# Designing an antibody Fv against 5-carboxymethyl-2-hydroxymuconate isomerase

Target, 5-carboxymethyl-2-hydroxymuconate isomerase from an unclassified Flavobacterium: MPHFVIDCSENVIRLKSADDIMQEVFNAALSTELFIPSEIKVRINPFSYYNNGNSLNDFIHVFGYILEGRDTDQKAQLSKAIVSKLNATLPEVPVISINIKDFEKASYCNKTMV

Starting Fv, with VH and VL each numbered sequentially: VH: QVQLQESGPGLVKPSETLSLTCTVSGGSDSSDILYLGWIRQPPGKGLEWIGSINEFGFTSYNPSLKSRVTISVDTSKNQFSLKMNSMTAADTAVYYCARREIRVRFLPRGMIYVMKEYWGQGTLVTVSS VL: QSALTQPPSVSGAPGQRVAISCTGSSAITFGDGYVHWYQQLPRTAPKLLIYGDSNRASGVPDRFSGSQSGTSASLVITGLQPEDEADYFCQSYDQSQLSYVFGTGTKVTVL

Predicted starting complex, target first:
Amino acid sequence: MPHFVIDCSENVIRLKSADDIMQEVFNAALSTELFIPSEIKVRINPFSYYNNGNSLNDFIHVFGYILEGRDTDQKAQLSKAIVSKLNATLPEVPVISINIKDFEKASYCNKTMV
Amino acid sequence: QVQLQESGPGLVKPSETLSLTCTVSGGSDSSDILYLGWIRQPPGKGLEWIGSINEFGFTSYNPSLKSRVTISVDTSKNQFSLKMNSMTAADTAVYYCARREIRVRFLPRGMIYVMKEYWGQGTLVTVSS
Amino acid sequence: QSALTQPPSVSGAPGQRVAISCTGSSAITFGDGYVHWYQQLPRTAPKLLIYGDSNRASGVPDRFSGSQSGTSASLVITGLQPEDEADYFCQSYDQSQLSYVFGTGTKVTVL
Repeated sequence: MPHFVIDCSENVIRLKSADDIMQEVFNAALSTELFIPSEIKVRINPFSYYNNGNSLNDFIHVFGYILEGRDTDQKAQLSKAIVSKLNATLPEVPVISINIKDFEKASYCNKTMV
Repeated sequence: QVQLQESGPGLVKPSETLSLTCTVSGGSDSSDILYLGWIRQPPGKGLEWIGSINEFGFTSYNPSLKSRVTISVDTSKNQFSLKMNSMTAADTAVYYCARREIRVRFLPRGMIYVMKEYWGQGTLVTVSS
Repeated sequence: QSALTQPPSVSGAPGQRVAISCTGSSAITFGDGYVHWYQQLPRTAPKLLIYGDSNRASGVPDRFSGSQSGTSASLVITGLQPEDEADYFCQSYDQSQLSYVFGTGTKVTVL
């Protein structure tokens, strides 16, 4: 069950609506064919307070949490697809980044498993 | 109307490389997701997905064929291509190209999911010495 | 290569109902995945019939319907007509192989 958590400066959601930003991340993740549509979870956190290494420039960072089993090339494709979509949508945002972390299948649990 | 047409040789010798091109013509669409794919069907048998390439240029391949398949796109010519190395008699099939367009919008209680798919007429490729 | 299992053939008289099952192997379940259905008339390319389990493609009559129950999917044709005589294939995504898989195919015969 992939989760994409979008952290951004508050101004970013004034440049493009939160719904549109989440939709772009959803579509980019779906386009990789690594996930089915119903699995993909996306949410956004706008921050009023932040510091980008002695800068208050706008930023977007996506935390991608995915179930283990994809290889490095597949995760790299996912990262590039999401950042490319966000950059095309919000070219004026100078800092756009993503990381992908696996979570262990053995320690994962959801409501249907209990 | 979106139209697809396969082109390439109908006869390939064993061990040689198959090279097919699919030309896409017709109107553009503002789909959210685009896949360009290849499918084959041996005479009198079922369908086998070969692979696809998305609008970002990333490829996905059938694991049983991955080691000898390359799909690429040439956007300047509205074309995408299939190369398959080391052809054998078992690779004799009708080869289809296809375009899959998906529009996705999520809603508070679900999502809109609309898919359109366009296929070429197919081209028979025979592998014979 | 994994395949989705379909009956090799089904038949019905005009006006009758036929159903085509599509089941994964023990390693493949549909779950939250989508199942698509294709109709292939003789000597033609396959045509998308049903997508996303139950949505009819453009121009497909409402006598065609699809459903999915997690371990199997079904295509139902009601009011069977002579032009429905064709091969029908299901397709789903095998997430363990990161690959699309077609069903084995079902020939529908109109008696």

All structures and effects on binding described here are computational predictions, not measurements.

## CDR-H2, CDR-H3 and the VL loops

Problem: Design 1 changes VH phenylalanine 58 to tryptophan, VL aspartate 32 to methionine and VL tyrosine 100 to valine. Phe58 rests on target Gln77, Lys80 and Ala81, Asp32 grazes target Ile36 and Ser38, and Tyr100 hydrogen-bonds to target Glu33. What is the effect?

Solution: The substitutions are predicted to destabilize the complex greatly, so the starting Fv remains the template, the best design so far. No reliable pose emerges, but crowding at VH 58 or loss of the Glu33 bond could be responsible.

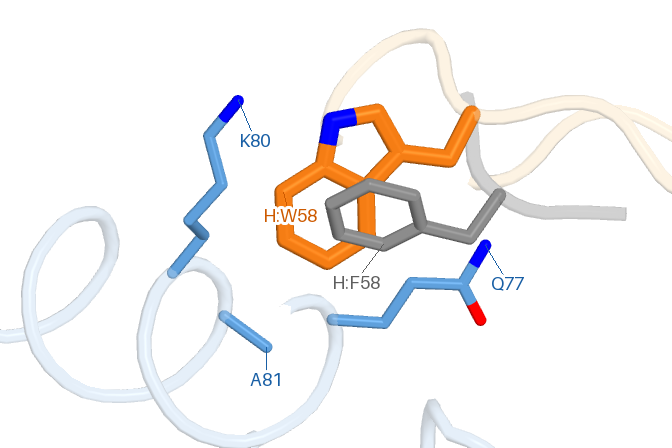
VH phenylalanine 58 (gray) to tryptophan (orange), with target Gln77, Lys80 and Ala81 in blue. Throughout, dashed lines are the polar contacts of just the one model drawn; the text follows the consensus of the predictions, so the two can differ.

Problem: Design 2 changes VH phenylalanine 106 to tyrosine and VL tyrosine 93 to glutamine. Phe106 lies against target Met22, Gln23 and Phe26, while Tyr93 hydrogen-bonds to the backbone of target Glu33. How does it fare?

Solution: It is expected to be a weaker binder and is dropped. Its placement is uncertain, so neither substitution can be singled out.

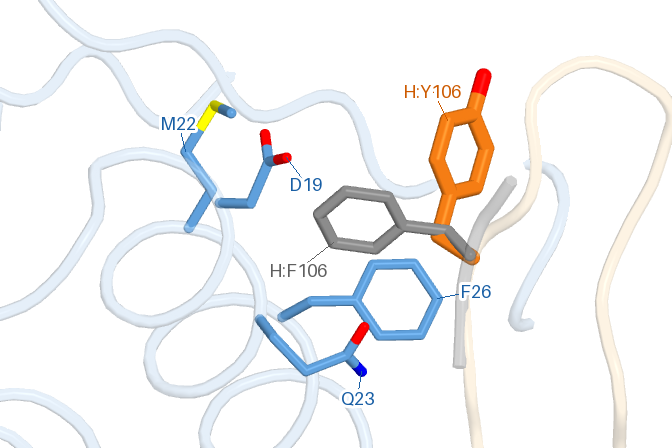
VH phenylalanine 106 to tyrosine, near target Met22, Gln23 and Phe26.

Problem: Design 3 changes VH asparagine 54 to leucine, phenylalanine 56 to leucine and arginine 105 to threonine, plus VL tyrosine 93 to histidine. Asn54 and Tyr93 hydrogen-bond to the target backbone at Ser31 and Glu33, respectively. Phe56 touches target Ala81 and Ser84, and Arg105 meets target Gln23. What follows?

Solution: The modelled interface deteriorates, and the template stands. There is no dependable pose, though leucine's inability to replace the Asn54 hydrogen bond may contribute.

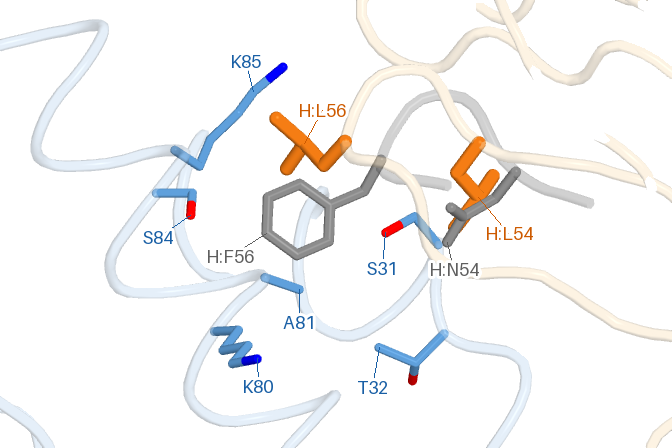
VH asparagine 54 and phenylalanine 56 to leucine, near target Ser31, Ala81 and Ser84.

Problem: Design 4 changes VH serine 60 to valine, VH phenylalanine 106 to valine and VL tyrosine 34 to asparagine. Ser60 hydrogen-bonds to target Glu33, Phe106 covers target Met22, Gln23 and Phe26, and Tyr34 leans on target Pro37. What is predicted?

Solution: The set is predicted to stabilize the complex, and this design becomes the template. Val60 only brushes target Thr32 and Glu33, Val106 keeps Phe26 and a backbone hydrogen bond to Gln23, and Asn34 meets target Ile36. VH Arg105 gains a salt bridge to target Asp20, although VL Gln95 and Tyr100 lose their bonds to target Leu34 and Glu33. Smaller side chains may let the loops settle differently.

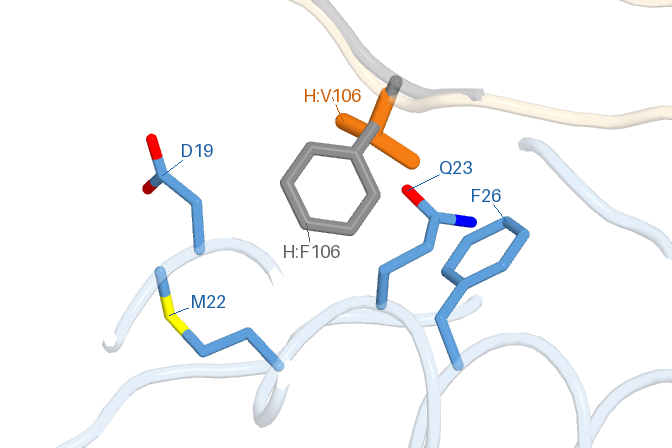
VH phenylalanine 106 to valine, near target Met22, Gln23 and Phe26.

## CDR-H1, CDR-H2 and CDR-L3

Problem: Design 5 changes VH isoleucine 33 to serine. Ile33 sits against a target helix at Asn27, Leu30 and Ser31. What happens?

Solution: The substitution is predicted to be strongly deleterious and is discarded. No trustworthy pose results, probably because serine is too small and polar to cover the surface around Leu30.

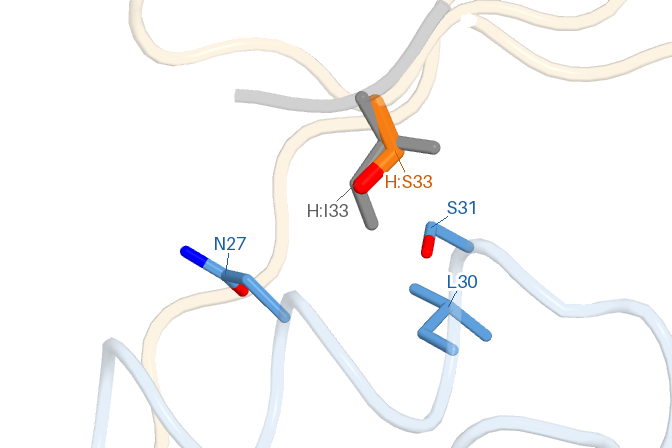
VH isoleucine 33 to serine, beside target Asn27, Leu30 and Ser31.

Problem: Design 6 changes VH tyrosine 35 to leucine, VH phenylalanine 58 to arginine and VL tyrosine 100 to leucine. Tyr35 hydrogen-bonds to the backbone of target Leu30 and touches Ser31 and Glu33. Phe58 contacts target Gln77, and Tyr100 skims Glu33. How does the interface respond?

Solution: The modelled interface deteriorates sharply, leaving the template unchanged. Leu35 keeps only Glu33, which Leu100 still skims. Arg58 touches Gln77 but also brings its positive charge close to target Lys80. Repulsion and the missing Tyr35 bond plausibly outweigh the hydrogen bonds gained elsewhere.

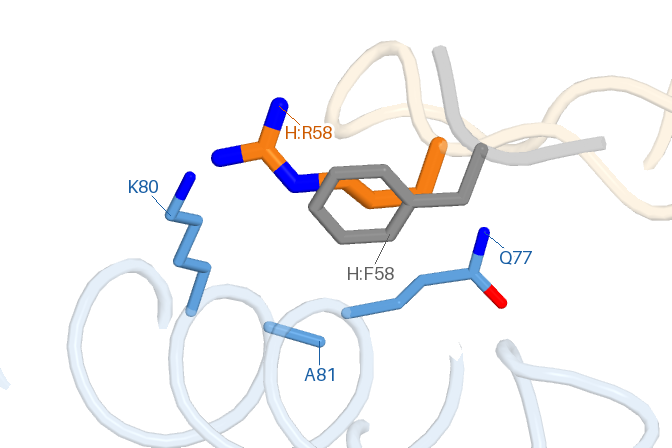
VH phenylalanine 58 to arginine, near target Gln77, Lys80 and Ala81.

Problem: Design 7 changes VH threonine 59 to asparagine. Thr59 makes only glancing contact with target Gln77. What is the effect?

Solution: A weaker binder is expected, so threonine stays. Asn59 has no consistent target contact, and the contacts do not explain the loss.

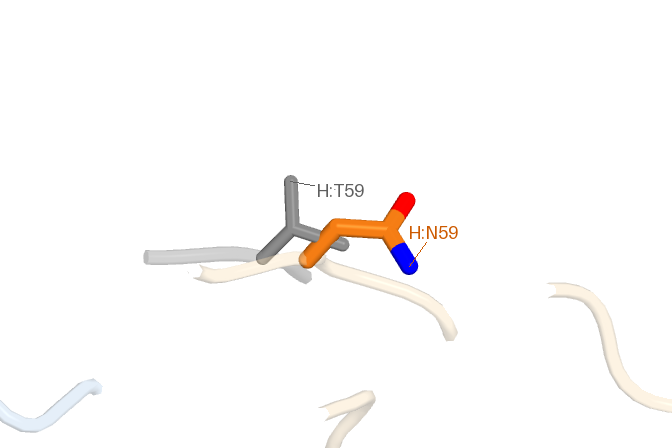
VH threonine 59 to asparagine, with no target residue close enough to draw.

## CDR-H3, CDR-H2 and the VL side

Problem: Design 8 changes VH valine 104 to leucine and arginine 105 to tyrosine. Val104 touches target Phe26 and bonds through its backbone to target Gln23, while Arg105 pairs with target Asp20. How does it compare?

Solution: The pair is predicted to destabilize the complex and is not kept. Leu104 adds a backbone bond to target Asn27, and Tyr105 hydrogen-bonds to Asp20. However, the salt bridge is gone, and VH Val106 and Met111 both leave Phe26. The new bonds apparently cannot repay the lost charge pairing and nonpolar contact.

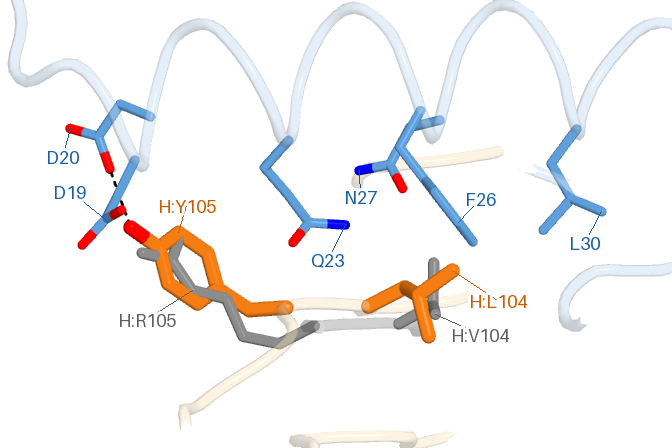
VH valine 104 to leucine and arginine 105 to tyrosine, near target Asp20, Gln23, Phe26 and Asn27.

Problem: Design 9 changes VH serine 52 to alanine, VH phenylalanine 58 to serine and VL leucine 98 to methionine. Ser52 hydrogen-bonds to target Glu33, Phe58 meets target Gln77, and Leu98 touches target Leu34 and Arg70. What follows?

Solution: This design is expected to be a much weaker binder and is set aside. Ser58 bonds to the Gln77 backbone, but Ala52 loses the Glu33 bond and Met98 keeps only Arg70. VH Met111 again leaves target Phe26. Reduced nonpolar contact may be part of the cost.

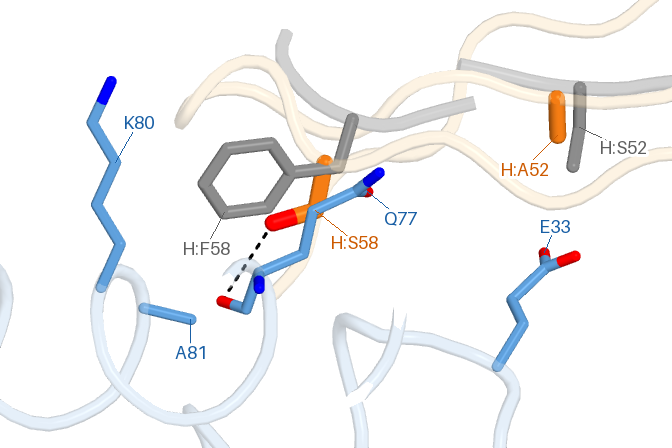
VH phenylalanine 58 to serine and serine 52 to alanine, near target Glu33, Gln77 and Lys80.

Problem: Design 10 changes VH valine 106 to phenylalanine and VL asparagine 34 to tyrosine, the starting residues. Val106 contacts target Gln23 and Phe26, and Asn34 touches target Ile36. What is predicted?

Solution: The reversal is predicted to be deleterious, and the template holds. Phe106 adds packing against Gln23, and Tyr34 reaches target Pro37 and bonds to the Phe35 backbone. Meanwhile VH Met111 and Tyr113 lose Pro37, suggesting that one or both rings displace CDR-H3.

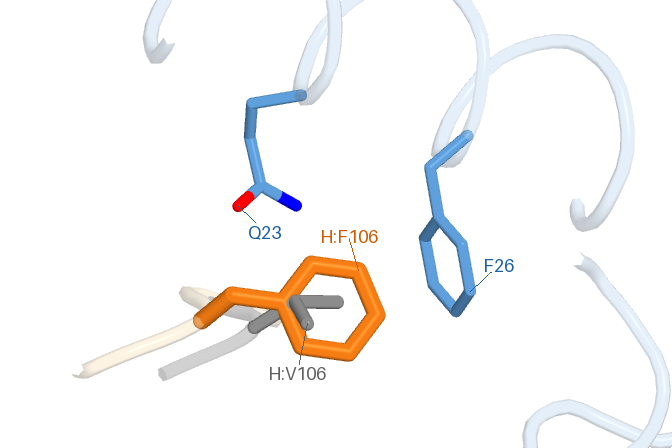
VH valine 106 to phenylalanine, beside target Gln23 and Phe26.

Problem: Design 11 changes VL glutamine 95 to tyrosine. Gln95 hydrogen-bonds to target Glu39. What happens?

Solution: The modelled interface improves, and Tyr95 joins the template. It lies against target Phe35 and Ile36, a nonpolar stretch of loop that probably suits a ring better than an amide. Among other shifts, VL Tyr100 regains its bond to target Glu33 as VH Ser52 loses its own.

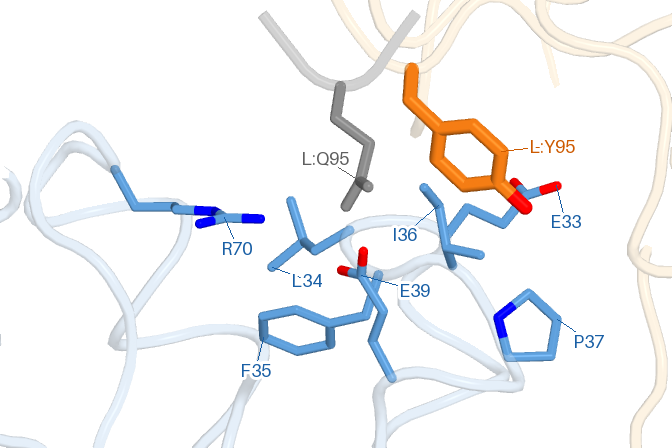
VL glutamine 95 to tyrosine, near target Phe35, Ile36 and Glu39.

## Around target Leu30

Problem: Design 12 changes VH isoleucine 33 to aspartate. Ile33 still touches target Asn27, Leu30 and Ser31. How does it fare?

Solution: Aspartate is predicted to destabilize the complex severely and is rejected. No clear pose is found, but burying a charge against Leu30 would likely be costly.

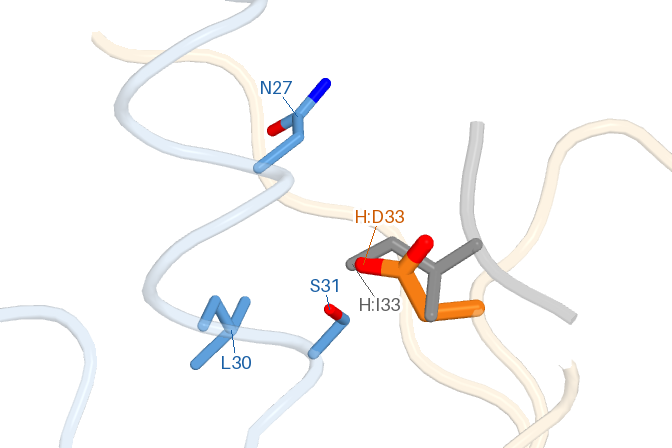
VH isoleucine 33 to aspartate, beside target Asn27, Leu30 and Ser31.

Problem: Design 13 changes VH isoleucine 33 to phenylalanine and VL tyrosine 93 to tryptophan. Ile33 covers the same patch, while Tyr93 lies against target Glu33 and bonds to its backbone. What is the effect?

Solution: The pair is predicted to be neutral, so the template is retained. Both new residues reproduce the old contacts. Given the serine and aspartate results, VH 33 seems to need nonpolar bulk more than an exact shape.

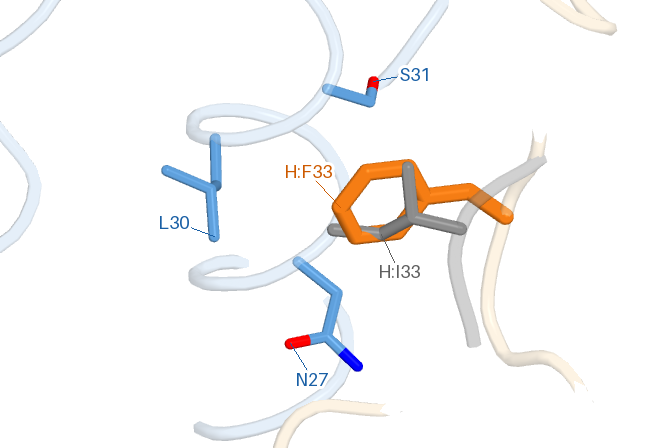
VH isoleucine 33 to phenylalanine, beside target Asn27, Leu30 and Ser31.

## CDR-H2 and the surroundings of target Glu33

Problem: Design 14 changes VH glutamate 55 to glutamine, phenylalanine 56 to tyrosine, phenylalanine 58 to isoleucine and valine 60 to serine. Glu55 forms a salt bridge with target Lys85, and Phe56 covers target Ala81, Ser84 and Lys85. Phe58 meets target Gln77 and Lys80, and Val60 brushes target Thr32 and Glu33. What follows?

Solution: The design is expected to be a stronger binder and becomes the template. Gln55 has no lasting contact, Tyr56 keeps the same partners, Ile58 keeps Gln77, and Ser60 grazes Glu33. These contacts leave the gain unexplained, though the salt bridge appears dispensable here.

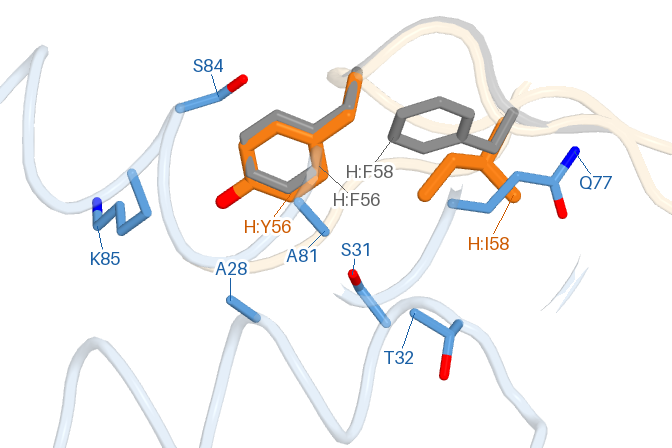
VH phenylalanine 56 to tyrosine and phenylalanine 58 to isoleucine, near target Gln77, Ala81, Ser84 and Lys85.

Problem: Design 15 changes VH serine 52 to asparagine and serine 60 to glycine. Both serines only just reach target Glu33. What is predicted?

Solution: The substitutions are predicted to be beneficial, and both enter the template. Asn52 hydrogen-bonds to Glu33, while Gly60 makes no regular contact. Asparagine's longer reach may help, although its effect cannot be separated from glycine's.

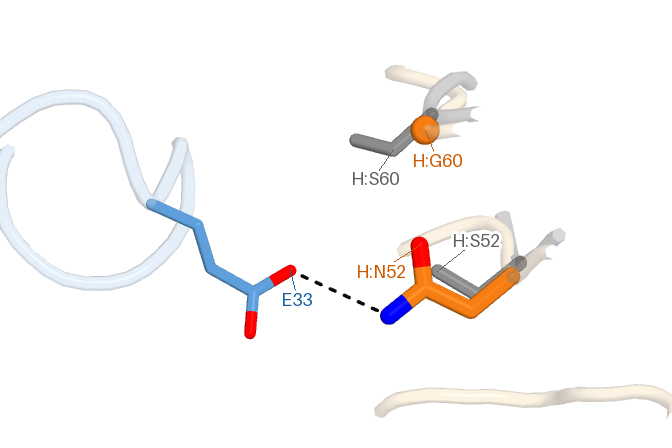
VH serine 52 to asparagine and serine 60 to glycine, with target Glu33.

Problem: Design 16 changes VH tyrosine 35 to threonine, VH arginine 105 to histidine and VL leucine 98 to alanine. Tyr35 touches target Glu33 and bonds to the Ser31 backbone, Arg105 pairs with target Asp20, and Leu98 rests on target Leu34. How does it compare?

Solution: A far weaker binder is expected, and the template stays. The pose is unresolved, but the shorter side chains plausibly fall short of their partners, and mostly uncharged histidine is a poor stand-in for arginine.

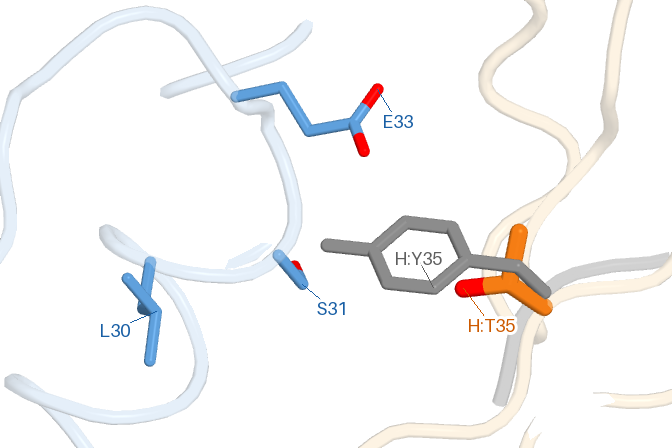
VH tyrosine 35 to threonine, near target Leu30, Ser31 and Glu33.

## The whole interface

Design 15 is the best overall and is expected to be a far stronger binder than the starting Fv. Its new residues are VH Asn52, Gln55, Tyr56, Ile58, Gly60 and Val106, with VL Asn34 and Tyr95.

Final sequence: VH: QVQLQESGPGLVKPSETLSLTCTVSGGSDSSDILYLGWIRQPPGKGLEWIGNINQYGITGYNPSLKSRVTISVDTSKNQFSLKMNSMTAADTAVYYCARREIRVRVLPRGMIYVMKEYWGQGTLVTVSS VL: QSALTQPPSVSGAPGQRVAISCTGSSAITFGDGNVHWYQQLPRTAPKLLIYGDSNRASGVPDRFSGSQSGTSASLVITGLQPEDEADYFCQSYDYSQLSYVFGTGTKVTVL

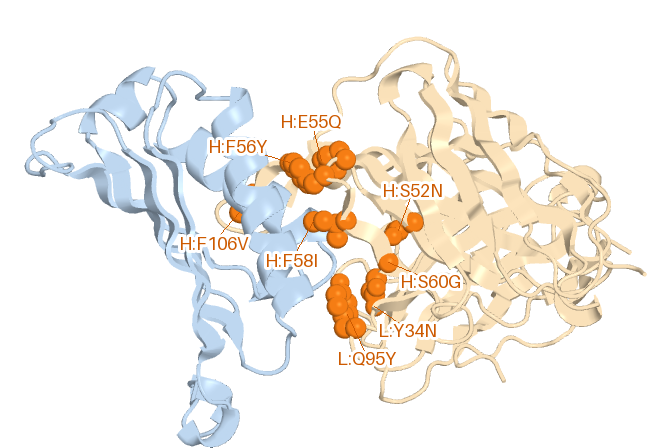
The final complex, with the target pale blue, the binder pale orange and side chains that differ from the start as orange spheres.

Single substitutions give the clearest guidance. The predictions favor a sizeable nonpolar residue at VH 33 against target Leu30, tyrosine at VL 95 against target Phe35 and Ile36, and threonine over asparagine at VH 59.

The remaining preferences rest on combined substitutions and are less certain. Around target Ser31 and Glu33, the predictions favor hydrogen-bond donors (VH Tyr35, Asn52 and Asn54, and VL Tyr93 and Tyr100), with nonpolar VL Leu98 on target Leu34. In VH CDR-H3, they favor positive Arg105 opposite target Asp20, flanked by compact valines whose backbones bond to target Gln23, and Met111 on target Phe26. Along the target helix from Gln77 to Lys85, they favor an aromatic residue at VH 56 and a medium-sized nonpolar one at VH 58.

They disfavor small polar or acidic residues at VH 33, positive charge beside target Lys80, shortening VH Tyr35, and trading away the packing on target Phe26 for extra hydrogen bonds.